User: A phenylalanine on a target strand lies against the binder's first helix in this design. The target is a bacterial putative restriction endonuclease domain-containing protein, and its partner is a 67-residue minibinder.

Target: MAAAAPLLASPAGAADAVAADGSEDQLFVVHDVSWEQYEAILAALGDRAGVRVTYCEGVLELMSPGGPHEGRKTILARLVEAYAEEAELPLSGYGSMTVRKRLAQRGVEPDECYVLGTVEDGEIPELAIEIIEKSGTINKLSVYAGLGVPEVWFLKKGKLSIHLLGPDGYAETERSRFLPGLDTAELTEFMVRKGDQTTVVRAWRAMLRNRGRR

Starting binder: MSEAEFLDALIKWLLRVNLQNYRRRVRRTGDVEQAYAILQQDKRDLAKNAGVSEEEVQRKFERVLAE

Here is the predicted structure of the unmutated complex.
């Protein structure tokens, strides 16, 4: 018997496949999908890690985040949560919790989502965060507006944008209503720091503590 | 798109995701045996969740590899 498991792709093929697909998010878009079909797909995927599902008015989008996407999501979440801890806010994160409403014909699984306190049955998150590495077909702000999510963040090409839901849809703002003491320029600066995540997070906490003593 | 065409495209797409994850695990850890075991379990789970045979999943996986 061979000493190692079979190689599934040649070394050259593996590198090429990663460059073509593996270094970026993978998207699968289908049109003319009924709500019942959307729910069936959610059930079939179950708790499958690594696939995000978005649905809006008959358009279904499946996304498998790549490594850079997951890395950016992870550090952003750690910085947000560390801020909440230092600010003594009762923040709970629910990851890519599915939020969907049949009457709105919309559903989404965000990269990360939060509430102040804890979510009750049937409630929506107060803040949803989206890492945009590859643009999909579905307008995410339209989805979140139909679901009634008060605040949405996009991180795209290193730029963070914050969107607050009002009577006429979302408006971009410089400061989170949900996390009002959080300076987005500082957050963005820490997100692009080189080095291991735990060193970056320790530096972030130290900065927050020094500012909070004043 | 027919139901059969949709299911076929979905299974192949998920197999590409599984293959990409396998390759990343090998590159990151160097543990080919563990990465392979995870891939095989992912294929069994896909067959179960999609309601198709493991043989059919394997045939589709071989086509994905040929891409």

How do they meet?

Advisor: That phenylalanine is target F28, touched by binder F6, A9, L10 and W13. The same binder helix reaches target I41, L45 and R48, while all three binder helices meet L8 near the target's N-terminus. Every structure and change in binding described here is a prediction, with no measurement behind it.

User: What does L14Q do in the binder's first helix?

Advisor: The modelled interaction gets weaker. L14 rests against target L45 and R48, whereas the glutamine variant cannot be placed reliably. A polar amide probably suits that greasy contact poorly.

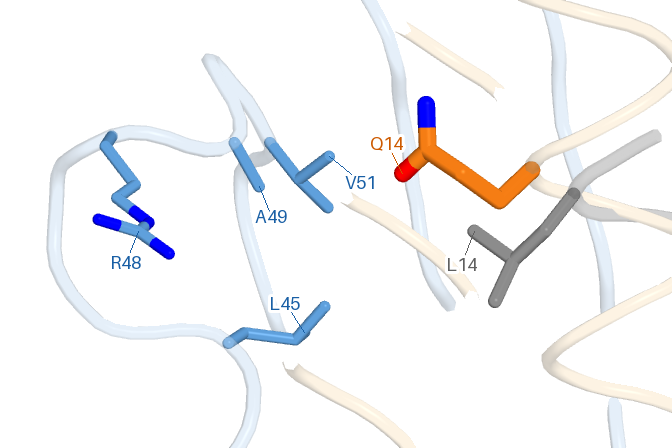
Binder L14Q near target L45 and R48, with the old side chain gray, the new one orange and target residues blue. The close-ups each come from a single predicted structure, whose polar contacts are dashed; a bond that most other predictions lack is treated as absent in the text.

User: And L14Y with Q20H?

Advisor: The pair is inferior by the score. Its pose is uncertain, so neither L14's packing nor Q20's hydrogen bond to target Q26 has a clear replacement. Tyrosine may be too bulky, but either edit could be responsible.

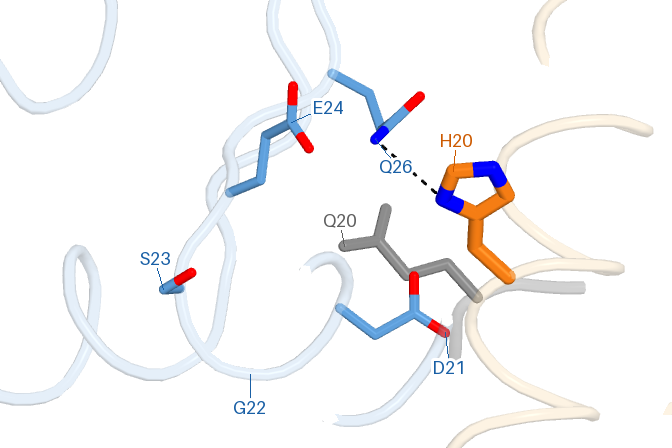
Binder Q20H near target E24 and Q26.

User: How about L14K?

Advisor: Predicted binding weakens, and no dependable pose emerges. Lysine would put a positive charge beside target L45 and the like-charged R48, a plausible reason to prefer leucine.

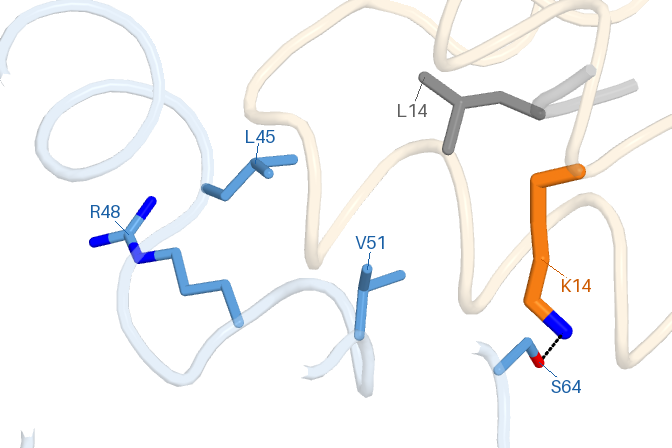
Binder L14K near target L45, R48 and V51.

User: What if L14Q comes with N49I, in the second helix?

Advisor: This variant is inferior by the score, with unresolved placement. Isoleucine cannot make binder N49's side-chain hydrogen bond to the backbone of target A44. Since L14Q already does harm alone, this says little about N49I. The starting design remains the running best.

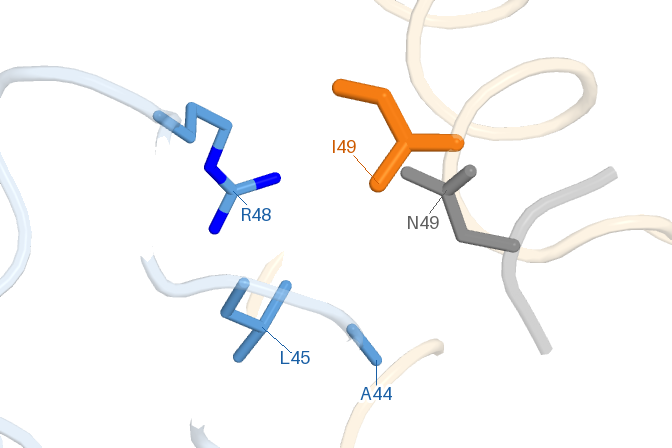
Binder N49I near target A44, L45 and R48.

User: What comes of Y36F, also in the second helix?

Advisor: The score is essentially unchanged. Y36 lies against target A5, P6 and L8, while phenylalanine holds no lasting contact, suggesting that this packing contributes little here. Tyrosine stays.

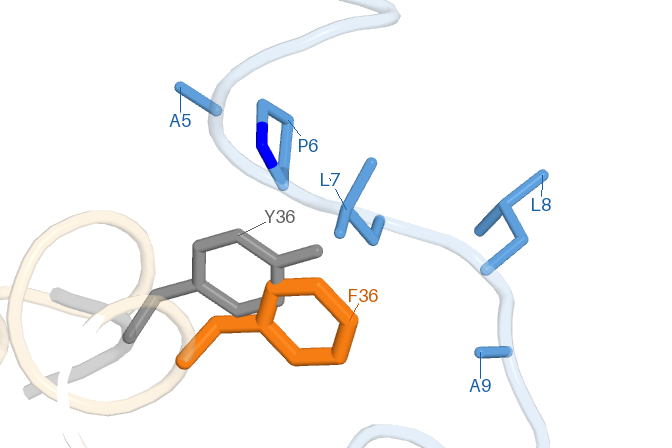
Binder Y36F near target A5, P6 and L8.

User: And A50F, further along that helix?

Advisor: The modelled interaction gets much stronger. Alanine has no persistent contact, but the phenylalanine ring reaches target A44, probably covering hydrophobic surface that a methyl group cannot. This becomes the running best.

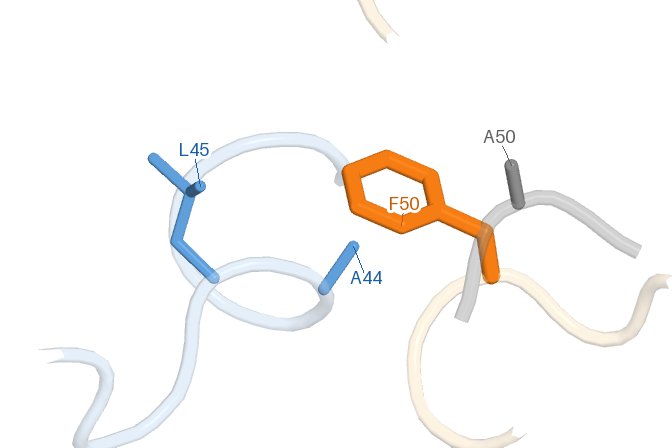
Binder A50F near target A44 and L45.

User: What does F6P do in the first helix?

Advisor: It is far inferior by the score. F6 nestles against target V30 and I41, and with proline the binder has no trustworthy pose. Proline removes the ring and lacks the backbone NH that helices use, so both packing and helix may suffer.

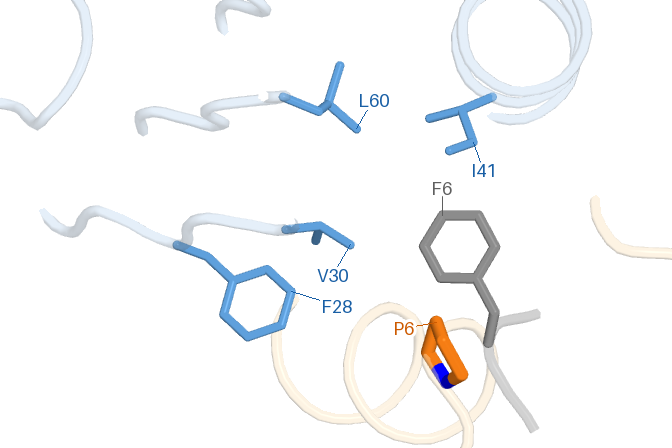
Binder F6P near target F28, V30 and I41.

User: The next step combines R27M, N49Y and A66Y, one per helix. What happens?

Advisor: The modelled interaction gets weaker. Binder R27 grazes target D16, while methionine makes no regular contact. Y49 touches target A44 as asparagine does, and Y66 newly reaches target L7. The binder also moves, and its W13 loses a hydrogen bond to the backbone of target L27. No single edit can be blamed, and none is kept.

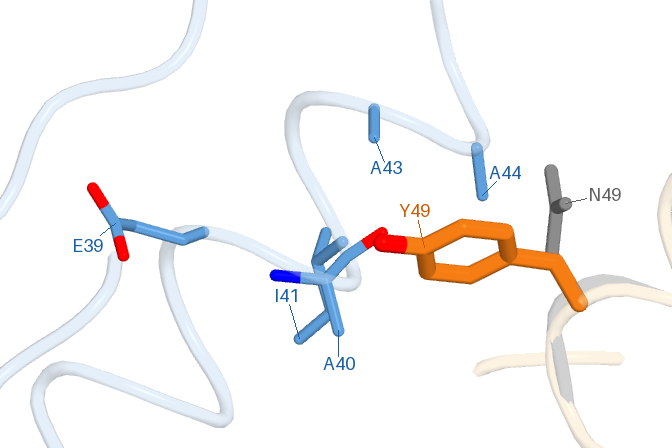
Binder N49Y near target A40, I41 and A44, with the old binder laid onto the new pose.

User: What about Q20R with N21K in the first helix?

Advisor: Together they are superior by the score. The pose adjusts, and R20 trades glutamine's hydrogen bond with target Q26 for one to the backbone of target E24, lying against both residues. K21 brushes target A49, G50 and S64, where asparagine has no stable contact. Longer, positive side chains may suit this partly acidic edge, though their shares cannot be separated. Both join the running best.

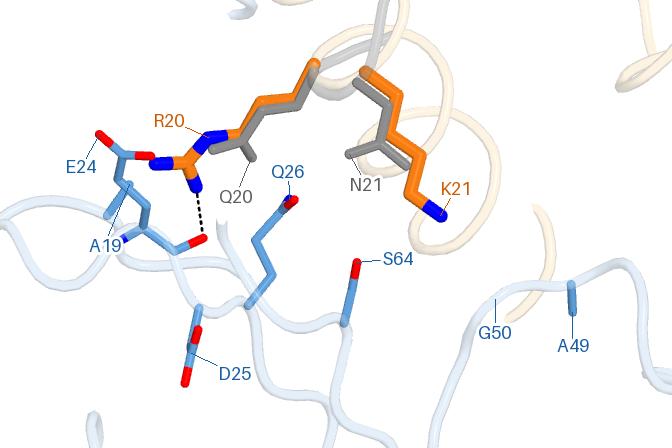
Binder Q20R and N21K near target E24, Q26, G50 and S64.

User: How does F50W fare?

Advisor: The score holds about level. In a shifted pose, tryptophan covers target I41 and L45 as well as the A44 that phenylalanine touches. The wider contact brings no clear predicted gain, so F50 stays.

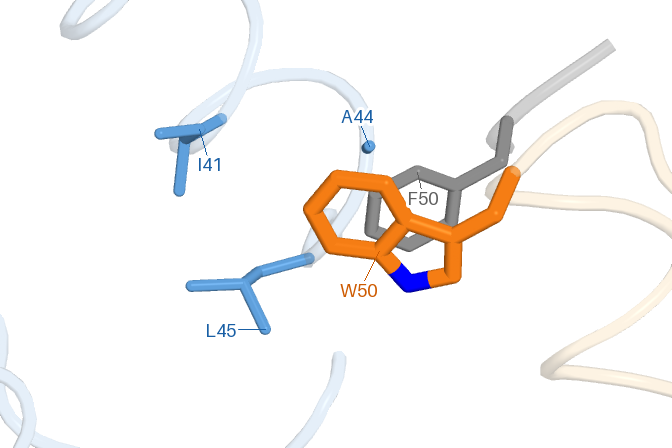
Binder F50W near target I41, A44 and L45.

User: And L10I, in the first helix?

Advisor: The modelled interaction gets stronger. Isoleucine keeps leucine's contacts with target F28 and I41 and adds L62, so its earlier branching may fit this hydrophobic patch better. As the binder resettles, its M1 meets target V30, its E3 hydrogen-bonds to target Q37, and its F6 reaches target V33. Binder W13 loses its bond to the target L27 backbone, so that loss need not spoil a design. I10 is carried forward.

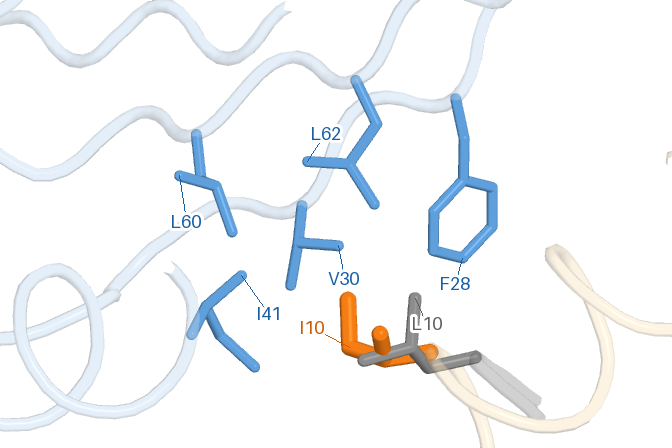
Binder L10I near target F28, I41 and L62.

User: What does E33A do in the second helix?

Advisor: It makes no real difference to the score. Glutamate leans on target A5 and alanine only skims it, so this contact seems dispensable. The edit is not kept.

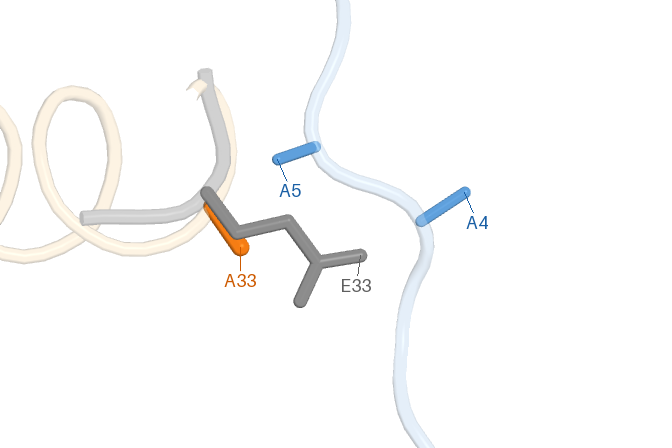
Binder E33A near target A4 and A5.

User: And D45E in the same helix?

Advisor: Predicted binding is about the same. Aspartate has no settled contact, and the longer glutamate just reaches target R48, apparently too loosely for the opposite charges to help. The running best stands.

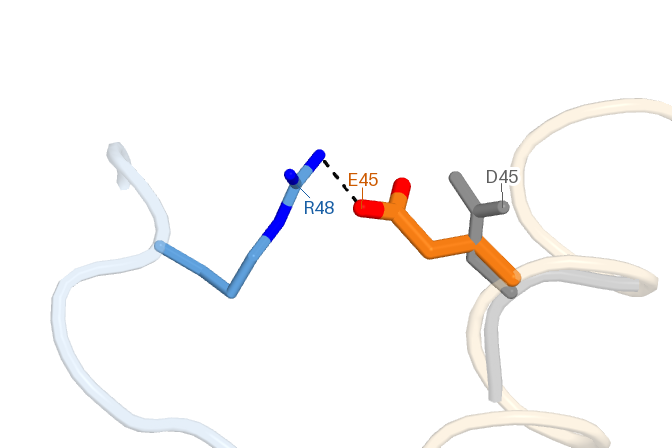
Binder D45E near target R48.

User: What about E67A at the binder's C-terminus?

Advisor: The score scarcely moves. A faint touch on target P11 disappears, as does binder R23's hydrogen bond to target S10. Neither appears important, and E67 remains.

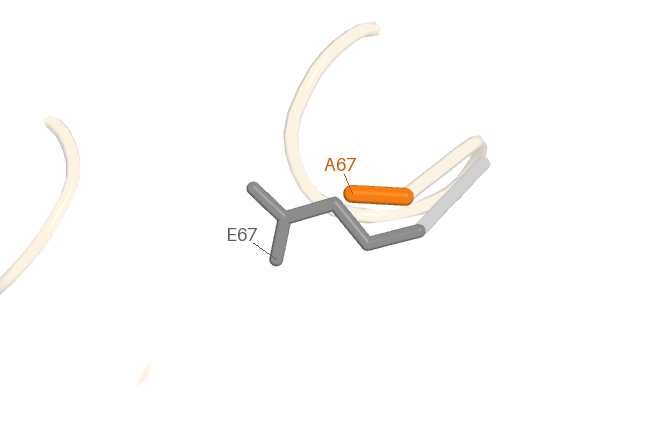
Binder E67A, with no target residue close enough to draw.

User: What do K21N, R23A and L39Q do together?

Advisor: They leave the modelled interaction roughly as it is. Binder K21 and L39 lose light contacts, and alanine gives up R23's hydrogen bonds to target S10 and the backbone of target L8 and A9. The pose changes, parting binder V17, R20 and V32 from target Q26, V18 and A5, respectively. However, binder R20 now hydrogen-bonds to target S64, and binder D42 forms a salt bridge with target R48. Gains may offset losses, and the edits are not retained.

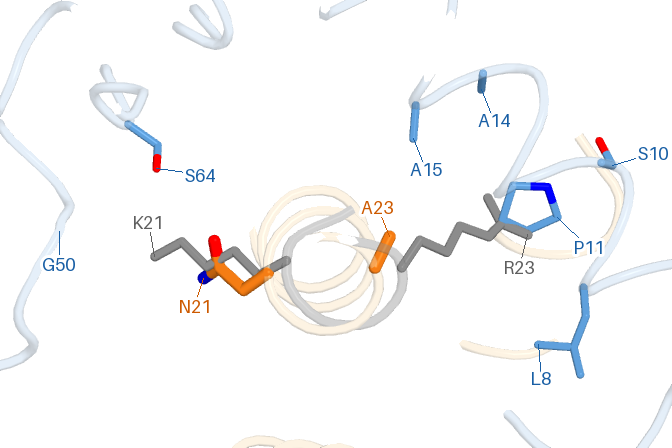
Binder R23A and K21N near target L8, S10, G50 and S64.

User: And Y22F with D45E and N49G?

Advisor: By the score, this combination is superior. Y22 touches target L8 and hydrogen-bonds to the target P6 backbone. F22 gives up that bond but nests against target A4, L7 and L8, a nonpolar setting that plausibly suits a plain ring. E45 gains a backbone hydrogen bond with target R48, while G49 retains only a trace of asparagine's contact with target A44.

Elsewhere, binder R23 swaps its bond to target S10 for one to the L7 backbone, binder V26 meets target L8, and binder V32 moves from target A5 to M1. The binder's own M1 leaves target V30. D45E is neutral alone, which points toward the other edits or their combination. All three enter the running best.

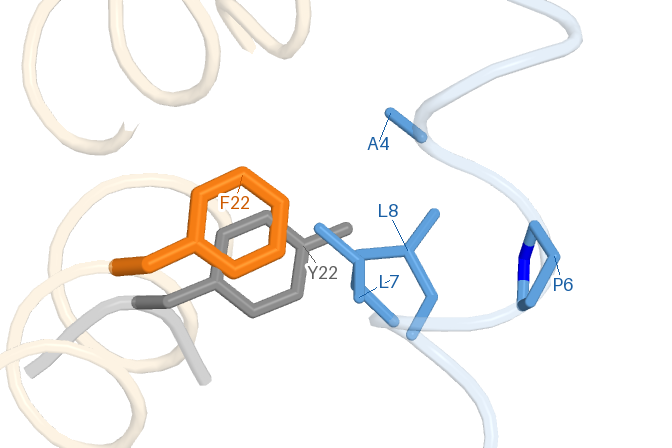
Binder Y22F near target A4, P6, L7 and L8.

User: What does I10K do?

Advisor: The modelled interaction gets much weaker, and the pose becomes unreliable. Lysine would bury a charge among target F28, I41 and L62, where isoleucine packs, which likely explains the drop. I10 stays.

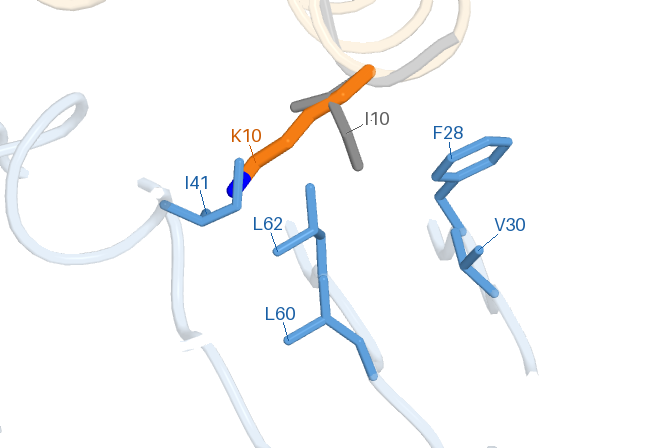
Binder I10K near target F28, I41 and L62, with the variant laid onto the earlier design's pose.

User: Which design is best overall?

Advisor: The one carrying L10I, Q20R, N21K, Y22F, D45E, N49G and A50F. It is far superior to the start by the score, and its interface is confidently predicted.

Final binder: MSEAEFLDAIIKWLLRVNLRKFRRRVRRTGDVEQAYAILQQDKRELAKGFGVSEEEVQRKFERVLAE

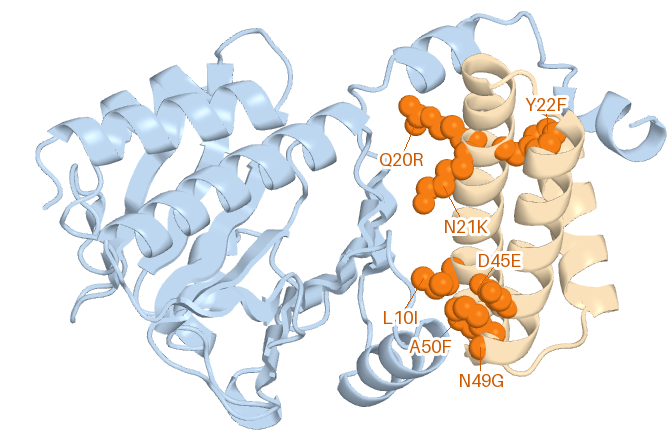
The whole final complex, with the target pale blue, the binder pale orange and side chains that differ from the start as orange spheres.

User: So what does this target want from a binder?

Advisor: The predictions favor a hydrophobic face on the binder's first helix: F6 against target V30, V33 and I41, isoleucine at 10 against target F28, I41 and L62, and leucine at 14 against target L45. Binder W13 spans target F28 and L62 to S64, though no step tests it. Binder position 50 prefers an aromatic ring over target A44, with phenylalanine sufficient.

With less certainty, because they arrive in groups, the predictions favor long, positive side chains at binder 20 and 21, and F22 against target L7 and L8 alongside E45 and G49. They disfavor proline at binder 6, lysine at 10, and glutamine or lysine at 14. Extra contacts alone are no guarantee of stronger predicted binding.